# Shaping a minibinder against Burkholderia H-NS

The target is an H-NS histone family protein from Burkholderia, possibly a single domain of it. The site covers its N-terminal tip and the following helix, where leucines and a tyrosine lie among charged residues.

Target sequence: MERYVDLKAELAELVIKTEMARQAEIHDVVVKIREEVGKYMLEPRDIFPFLEEGRREVGRRRTVPKYMDPQTGATWSGRGRPPRWIANVENRDAFLLK

The 82-residue starting binder: SEEEKKRVQQEMKERLLRIARIFLKLAKEKGYNEYYVRQMESLLRQIEEAVKNGADLVYVLKLAQALVAAYWKGMAAHEAAQ

Computed backbone of the complex, before any changes:
Amino acid sequence: MERYVDLKAELAELVIKTEMARQAEIHDVVVKIREEVGKYMLEPRDIFPFLEEGRREVGRRRTVPKYMDPQTGATWSGRGRPPRWIANVENRDAFLLK
Amino acid sequence: SEEEKKRVQQEMKERLLRIARIFLKLAKEKGYNEYYVRQMESLLRQIEEAVKNGADLVYVLKLAQALVAAYWKGMAAHEAAQ
Repeated sequence: MERYVDLKAELAELVIKTEMARQAEIHDVVVKIREEVGKYMLEPRDIFPFLEEGRREVGRRRTVPKYMDPQTGATWSGRGRPPRWIANVENRDAFLLK
Repeated sequence: SEEEKKRVQQEMKERLLRIARIFLKLAKEKGYNEYYVRQMESLLRQIEEAVKNGADLVYVLKLAQALVAAYWKGMAAHEAAQ
């Protein structure tokens, strides 16, 4: 190795190659995450705990009801913490809408 | 393959270690201020330990860059003393 200039050039090359390797690794991780999300049908709330925190606000929207309590008309999407009227039942099919 | 990726990254760590050793050798040959030479020696020991222990490539790169930065400061101080 002969000169300061040559060493600087080699270091600059290694910086670029390191960044390329990092980006390729990130891409591979993202691909694997997408596969697992699809395989297990994960929701964003399953991955990011702050989305659970944001559900404390009144006026939750975009939930599609899946179950209904025939006594009160209360509904539940089947996601998250089950309400009391269905939490202790062994077979939820009795509460399915449709 | 995963084995190929690890082999390439290990090769890159070894190249960074070699570069760091050469910069330190150059600093000593040029007679740079001992303050900066000692910094480079400390960083080189950290690079050697990191490579030996299989540290991440980015970590090794950051250490090597810090060593080269110390070389630069030593070079600037040496030129100012001329």

Every structure and outcome here comes from computational prediction, with nothing measured in a laboratory. Each mutant is built on and compared with the incumbent, the best design so far. Mutations are always in the binder, which meets the target through its helices 1 and 3.

## Along the target's helix

What happens with aspartate in place of Met12, which rests against target Leu14, Lys17 and Thr18, and isoleucine in place of Met75, which grazes target Tyr4?

The pair is predicted to diminish binding, and the mutant cannot be placed reliably. A carboxylate beside a leucine may be costly, though neither mutation is tested alone.

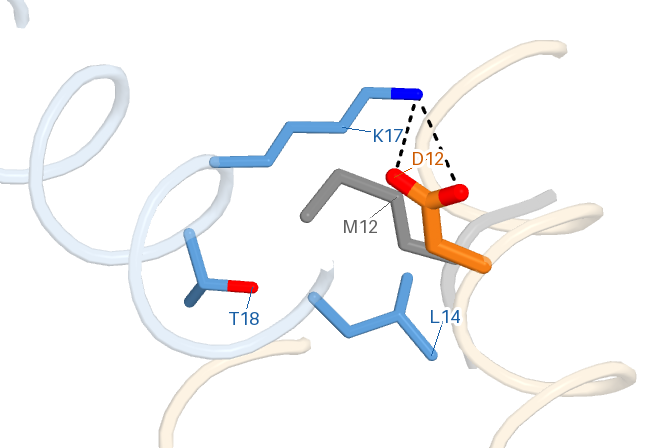
Aspartate (orange) in place of Met12 (gray), with target Leu14, Lys17 and Thr18 (blue). Here and below, any dashes link polar atoms that lie close in one sampled model; the description keeps to bonds found in a majority of the models.

What about lysine in place of Arg15 and methionine in place of Leu57? On helix 1, Arg15 forms salt bridges with target Glu10 and Glu13, touches Leu14 and lies near Lys17. On helix 3, Leu57 meets target Thr18.

This combination is computed to be unfavorable. No dependable structure emerges, but lysine may span two glutamates less well than arginine's broad tip does.

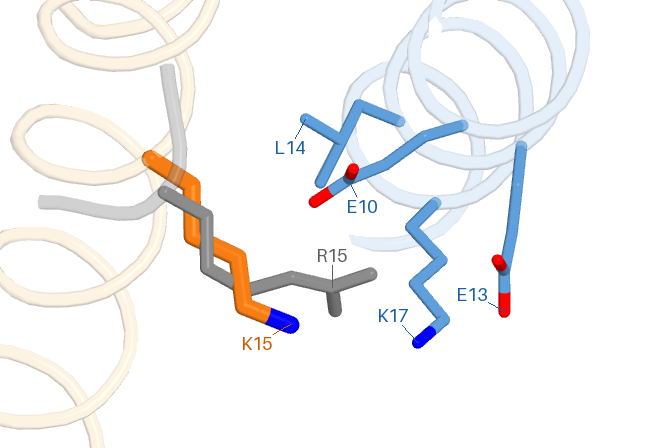
Lysine in place of Arg15, near target Glu10, Glu13, Leu14 and Lys17.

How does the binder fare with isoleucine in place of Met12 and alanine in place of Arg15, both neighbors of target Leu14?

These mutations are predicted to impair binding, leaving the binder's position uncertain. Alanine cannot form salt bridges, which may explain part of the loss.

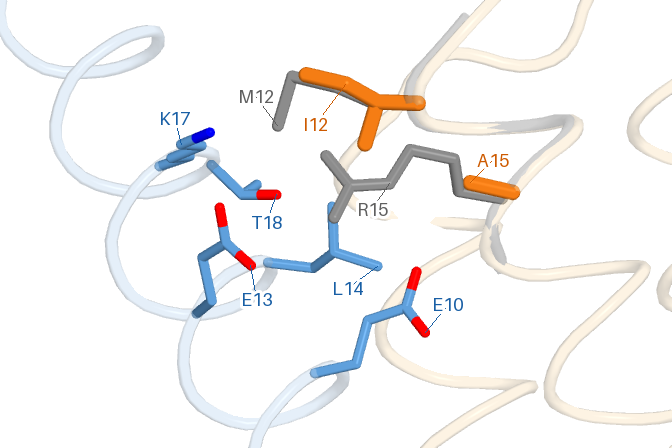
Isoleucine in place of Met12 and alanine in place of Arg15, overlaid on the earlier pose beside target Glu10, Glu13, Leu14, Lys17 and Thr18.

What follows from phenylalanine in place of Leu16, which touches target Leu14, and aspartate in place of Leu26, which brushes target Leu7?

Predicted binding is about the same. Phe16 reaches target Leu11 as well as Leu14, and Asp26 meets target Met1. Lost packing and a lost hydrogen bond at target Tyr4 may offset those gains.

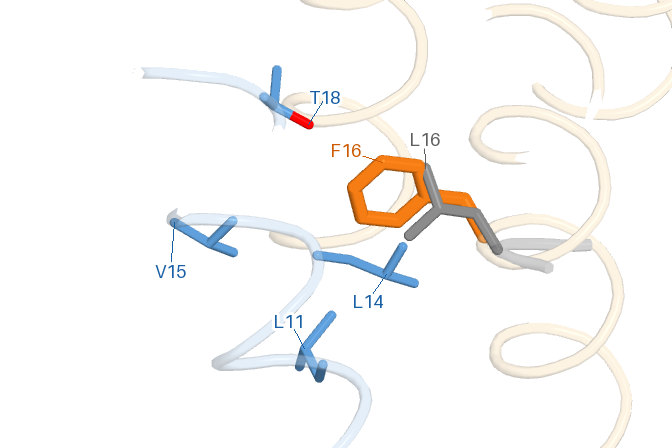
Phenylalanine in place of Leu16, with target Leu11, Leu14, Val15 and Thr18.

What is the effect of valine in place of Leu61, a helix 3 residue lying against target Val15 and Thr18?

The mutation is computed to be roughly neutral, although the modelled complex is too uncertain to say why. The starting design remains the incumbent.

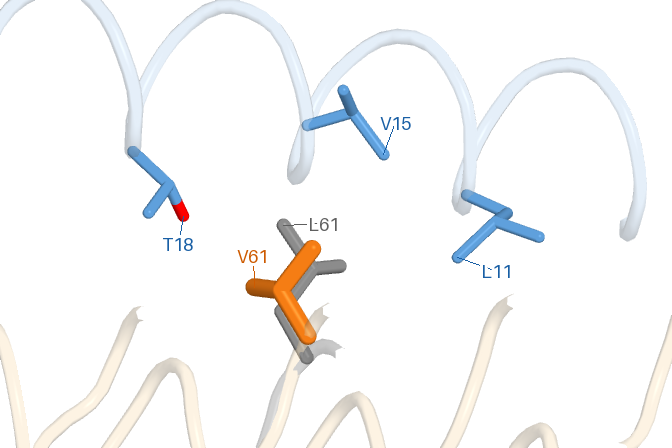
Valine in place of Leu61, with target Leu11, Val15 and Thr18.

## Around target Tyr4 and Glu10

What comes of glutamate in place of Trp72, which leans on target Tyr4 from helix 3 and hydrogen bonds to it?

This mutation is predicted to boost binding greatly and is carried forward. Glu72 keeps both interactions and adds a salt bridge to target Lys8, while binder Phe23 reaches that lysine and Leu26 meets target Arg3. The charge pairing, the removal of a bulky ring, or both may be responsible.

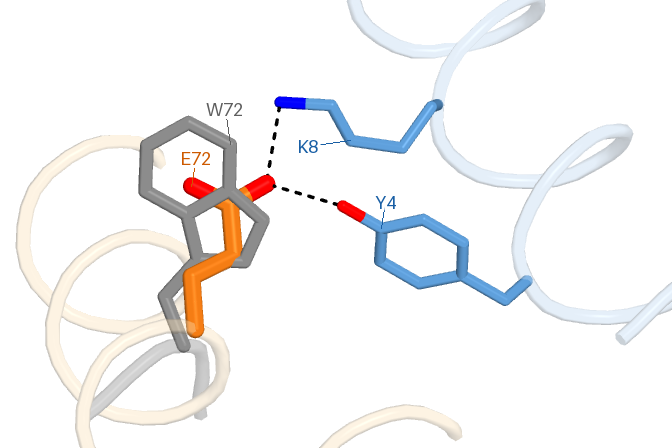
Glutamate in place of Trp72, with target Tyr4 and Lys8.

How does this incumbent respond to tryptophan in place of Arg15, the partner of target Glu10 and Glu13, and asparagine in place of Leu57, beside target Thr18?

The result is computed to be strongly unfavorable, with no trustworthy arrangement of the chains. Giving up salt bridges and a nonpolar contact together is a plausible cause.

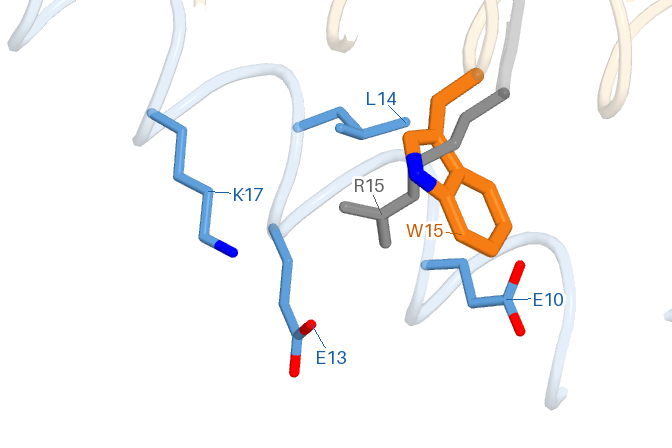
Tryptophan in place of Arg15, with target Glu10, Glu13, Leu14 and Lys17.

What about asparagine in place of that same Arg15, with arginine in place of Ile19, which contacts target Leu7 and Glu10?

The pair is predicted to impair binding severely, and its contacts cannot be read with confidence. Moving the positive charge one helical turn may push it against the target's leucines.

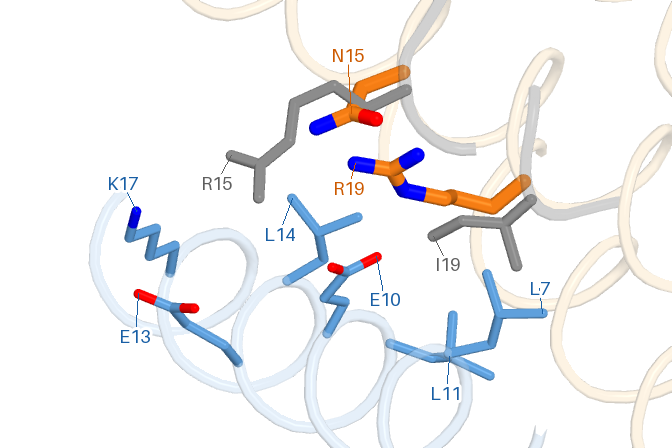
Asparagine in place of Arg15 and arginine in place of Ile19, with target Leu7, Glu10, Leu11, Glu13 and Leu14.

And tyrosine in place of both Ile19, next to target Leu7 and Glu10, and Leu26, next to target Arg3?

These mutations are predicted to diminish binding sharply. The model settles on no clear placement, so crowding by the larger rings is only a guess.

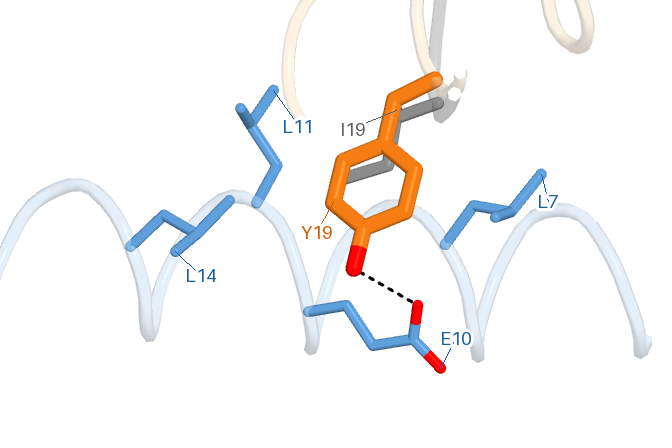
Tyrosine in place of Ile19, with target Leu7, Glu10, Leu11 and Leu14.

What happens with tyrosine in place of Phe23, whose ring sits against target Tyr4, Leu7 and Lys8?

The added hydroxyl is computed to be unfavorable. Tyr23 keeps target Tyr4 and Leu7 but loses Lys8, and binder Glu72 loses its salt bridge and its packing against Tyr4. The hydroxyl may unsettle this shared corner.

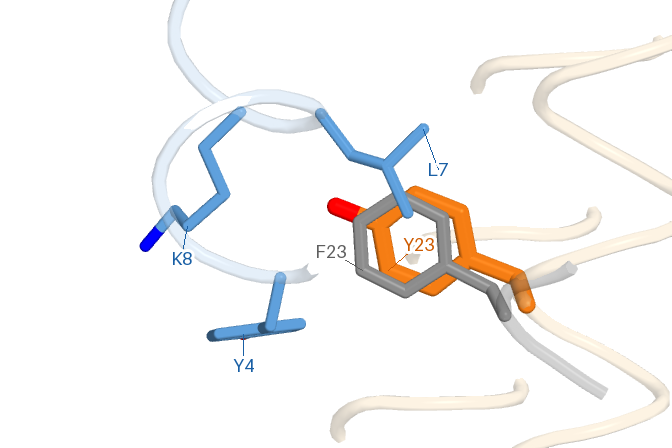
Tyrosine in place of Phe23, with target Tyr4, Leu7 and Lys8.

## The acidic flank and the ends of the site

What follows from asparagine in place of Lys5, which pairs with target Asp28, and arginine in place of Ile22, which touches target Leu7?

Together they are predicted to improve binding, and the mutant becomes the incumbent. Arg22 keeps the Leu7 contact and forms salt bridges with target Glu2 and Glu10, while binder Arg15 gives up its bridge to Glu10. Binder Asn5 and Ser1 hydrogen bond to target Asp28, and Gln9 to target Glu25. Arginine's long stem and charged tip seem suited to a leucine flanked by acids, but either mutation could carry the gain.

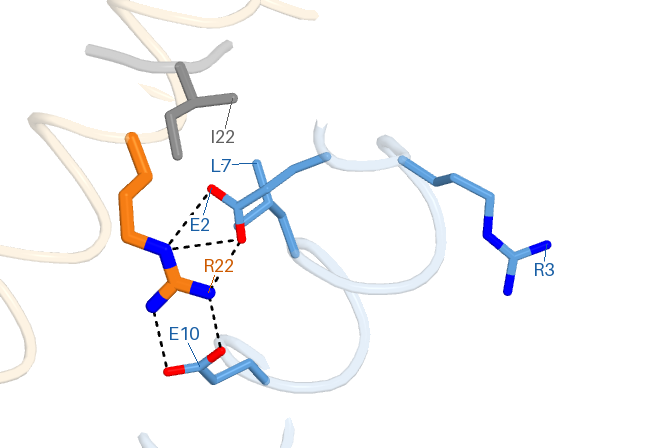
Arginine in place of Ile22, with target Glu2, Arg3, Leu7 and Glu10.

What about tryptophan in place of Arg15, now resting on target Leu14 near Lys17, and valine in place of Phe23, which touches target Tyr4 and Leu7?

Computed binding hardly moves. Trp15 keeps Leu14 and hydrogen bonds to target Glu10, while Val23 retains only Leu7. With binder Arg22 serving Glu10, the charge at position 15 may be dispensable.

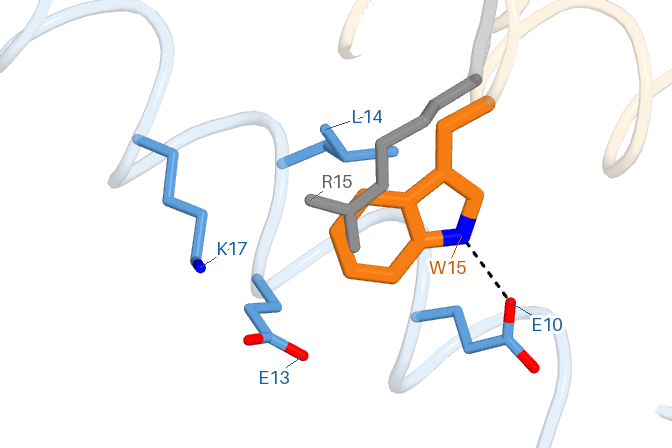
Tryptophan in place of Arg15, beside target Glu10, Glu13, Leu14 and Lys17.

What comes of asparagine in place of Ser1, whose backbone hydrogen bonds to target Asp28, and aspartate in place of binder Glu2, which skims the same residue?

The mutant is computed to be about level with the incumbent. Asn1 only grazes Asp28 and Asp2 makes no lasting contact, suggesting that this tip contributes little.

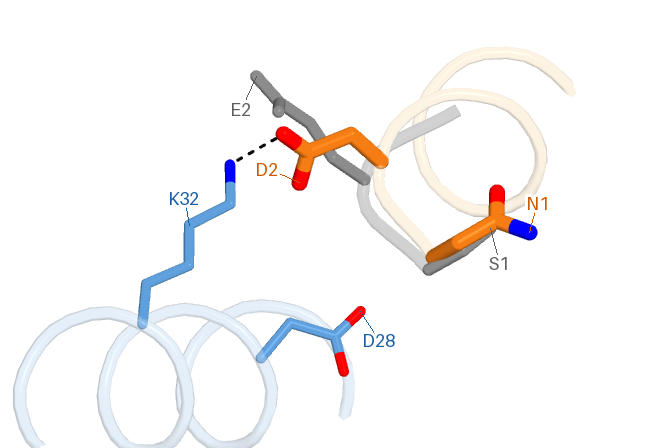
Asparagine in place of Ser1 and aspartate in place of Glu2, with target Asp28 and Lys32.

How does the binder fare with isoleucine in place of Lys30, which lies on target Met1, and tyrosine in place of Leu57, on target Thr18?

The pair is predicted to diminish binding. Tyr57 keeps Thr18 and reaches the target's Arg22, but Ile30 scarcely meets Met1, and the hydrogen bonds to target Asp28 disappear. The larger ring may shift the binder's seating, though its effect is not isolated.

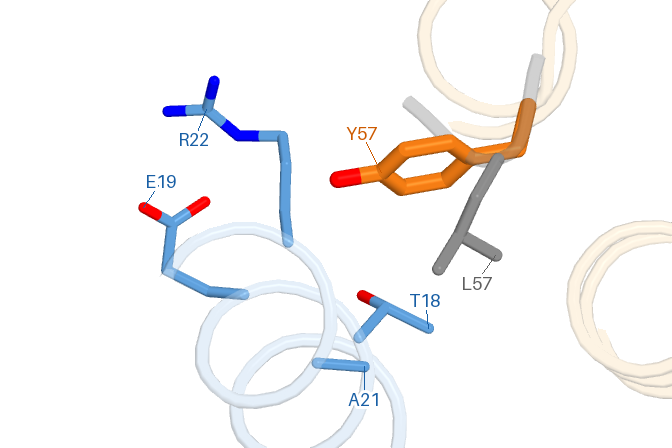
Tyrosine in place of Leu57, with target Thr18, Glu19, Ala21 and Arg22.

## The leucine stripe and its borders

What is the effect of leucine in place of Arg15, beside target Leu14, and glycine in place of Glu72, the partner of target Tyr4 and Lys8?

Predicted binding is essentially unchanged. Leu15 keeps Leu14, Gly72 has no stable contact, and binder Phe23 regains target Lys8. This hints that the earlier gain at position 72 owes much to removing tryptophan, unless Leu15 compensates here.

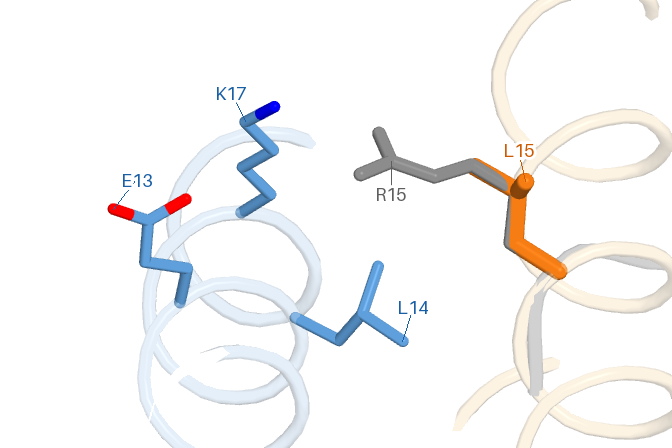
Leucine in place of Arg15, with target Glu13, Leu14 and Lys17.

What about methionine in place of Gln9, which hydrogen bonds to target Glu25, and tryptophan in place of Phe23, against target Tyr4 and Leu7?

The exchange is computed to be roughly neutral. Met9 rests on target Ala21 and Glu25, and Trp23 adds target Lys8. Binder Ile19 and Leu26 lose some contacts, perhaps cancelling any benefit.

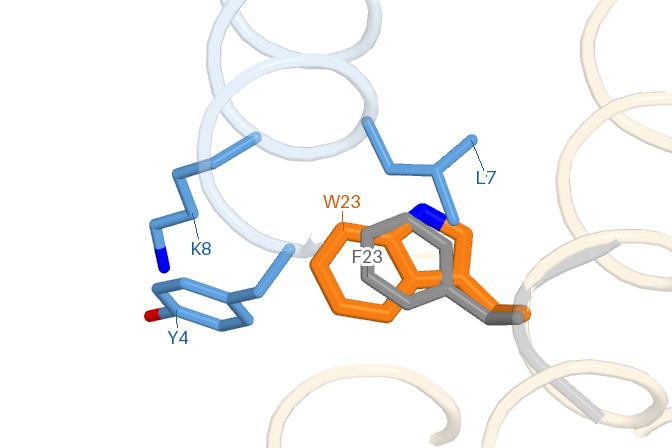
Tryptophan in place of Phe23, with target Tyr4, Leu7 and Lys8.

What happens with threonine in place of Arg15, on target Leu14, and valine in place of Glu72, which engages target Tyr4 and Lys8?

Little change in binding is predicted, and the incumbent stays. Thr15 still touches Leu14 and Val72 touches Tyr4, so neither charge appears essential in this background.

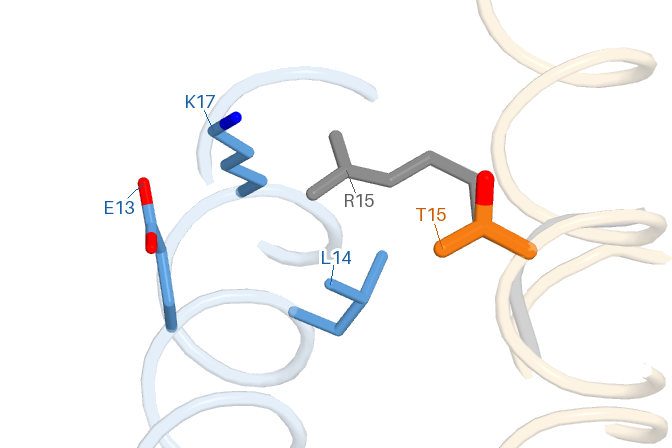
Threonine in place of Arg15, with target Glu13, Leu14 and Lys17.

What follows from leucine in place of both Met12, now touching target Lys17, and Ile19, which meets target Leu7, Glu10, Leu11 and Leu14?

This pair is computed to be favorable, and both mutations are kept. Leu12 still touches Lys17, and Leu19 retains all but Leu14. The contacts do not explain the gain, though leucine may suit the helix better than isoleucine does.

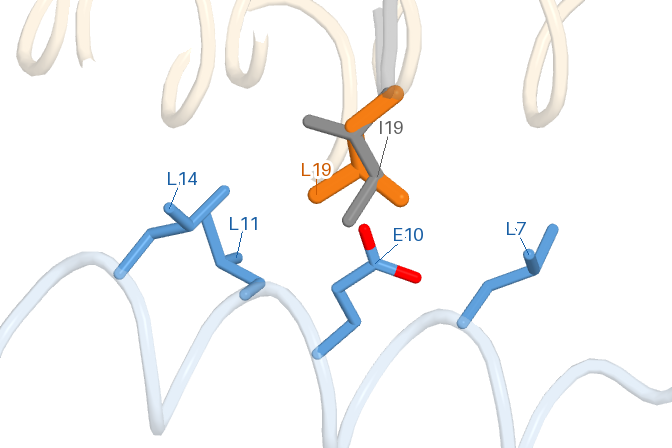
Leucine in place of Ile19, with target Leu7, Glu10, Leu11 and Leu14.

## The whole interface

The best design overall carries Asn5, Leu12, Leu19, Arg22 and Glu72. Its interface is modelled with confidence, and it is predicted to bind far better than the start.

Its sequence: SEEENKRVQQELKERLLRLARRFLKLAKEKGYNEYYVRQMESLLRQIEEAVKNGADLVYVLKLAQALVAAYEKGMAAHEAAQ

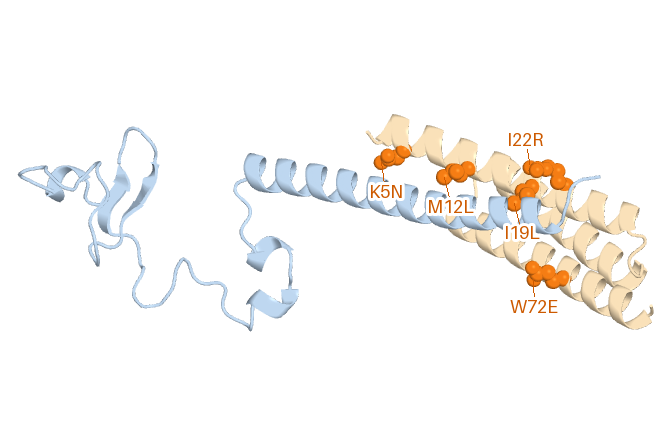
The final complex, with the target pale blue, the binder pale orange and side chains that differ from the start as orange spheres.

What does this target want from a binder?

The predictions favor a nonpolar core along target Leu7, Leu11, Leu14 and Val15, supplied by binder Leu16, Leu19, Phe23, Leu61 and Val68. They also favor leucine at binder positions 12 and 57, beside target Lys17 and Thr18. At the edges, they favor arginine at position 22 reaching target Glu2 and Glu10, together with asparagine at position 5 facing target Asp28. Position 15 then accepts varied side chains that touch target Leu14.

Near target Tyr4 and Lys8, the predictions strongly favor glutamate over tryptophan at position 72, although glycine and valine are tolerated in later pairs. They disfavor tyrosine at position 23. On the less direct evidence of paired mutations, they also argue against aspartate or isoleucine at 12, arginine or tyrosine at 19, replacing Leu57, and removing Arg15 while no other binder residue forms a salt bridge with target Glu10.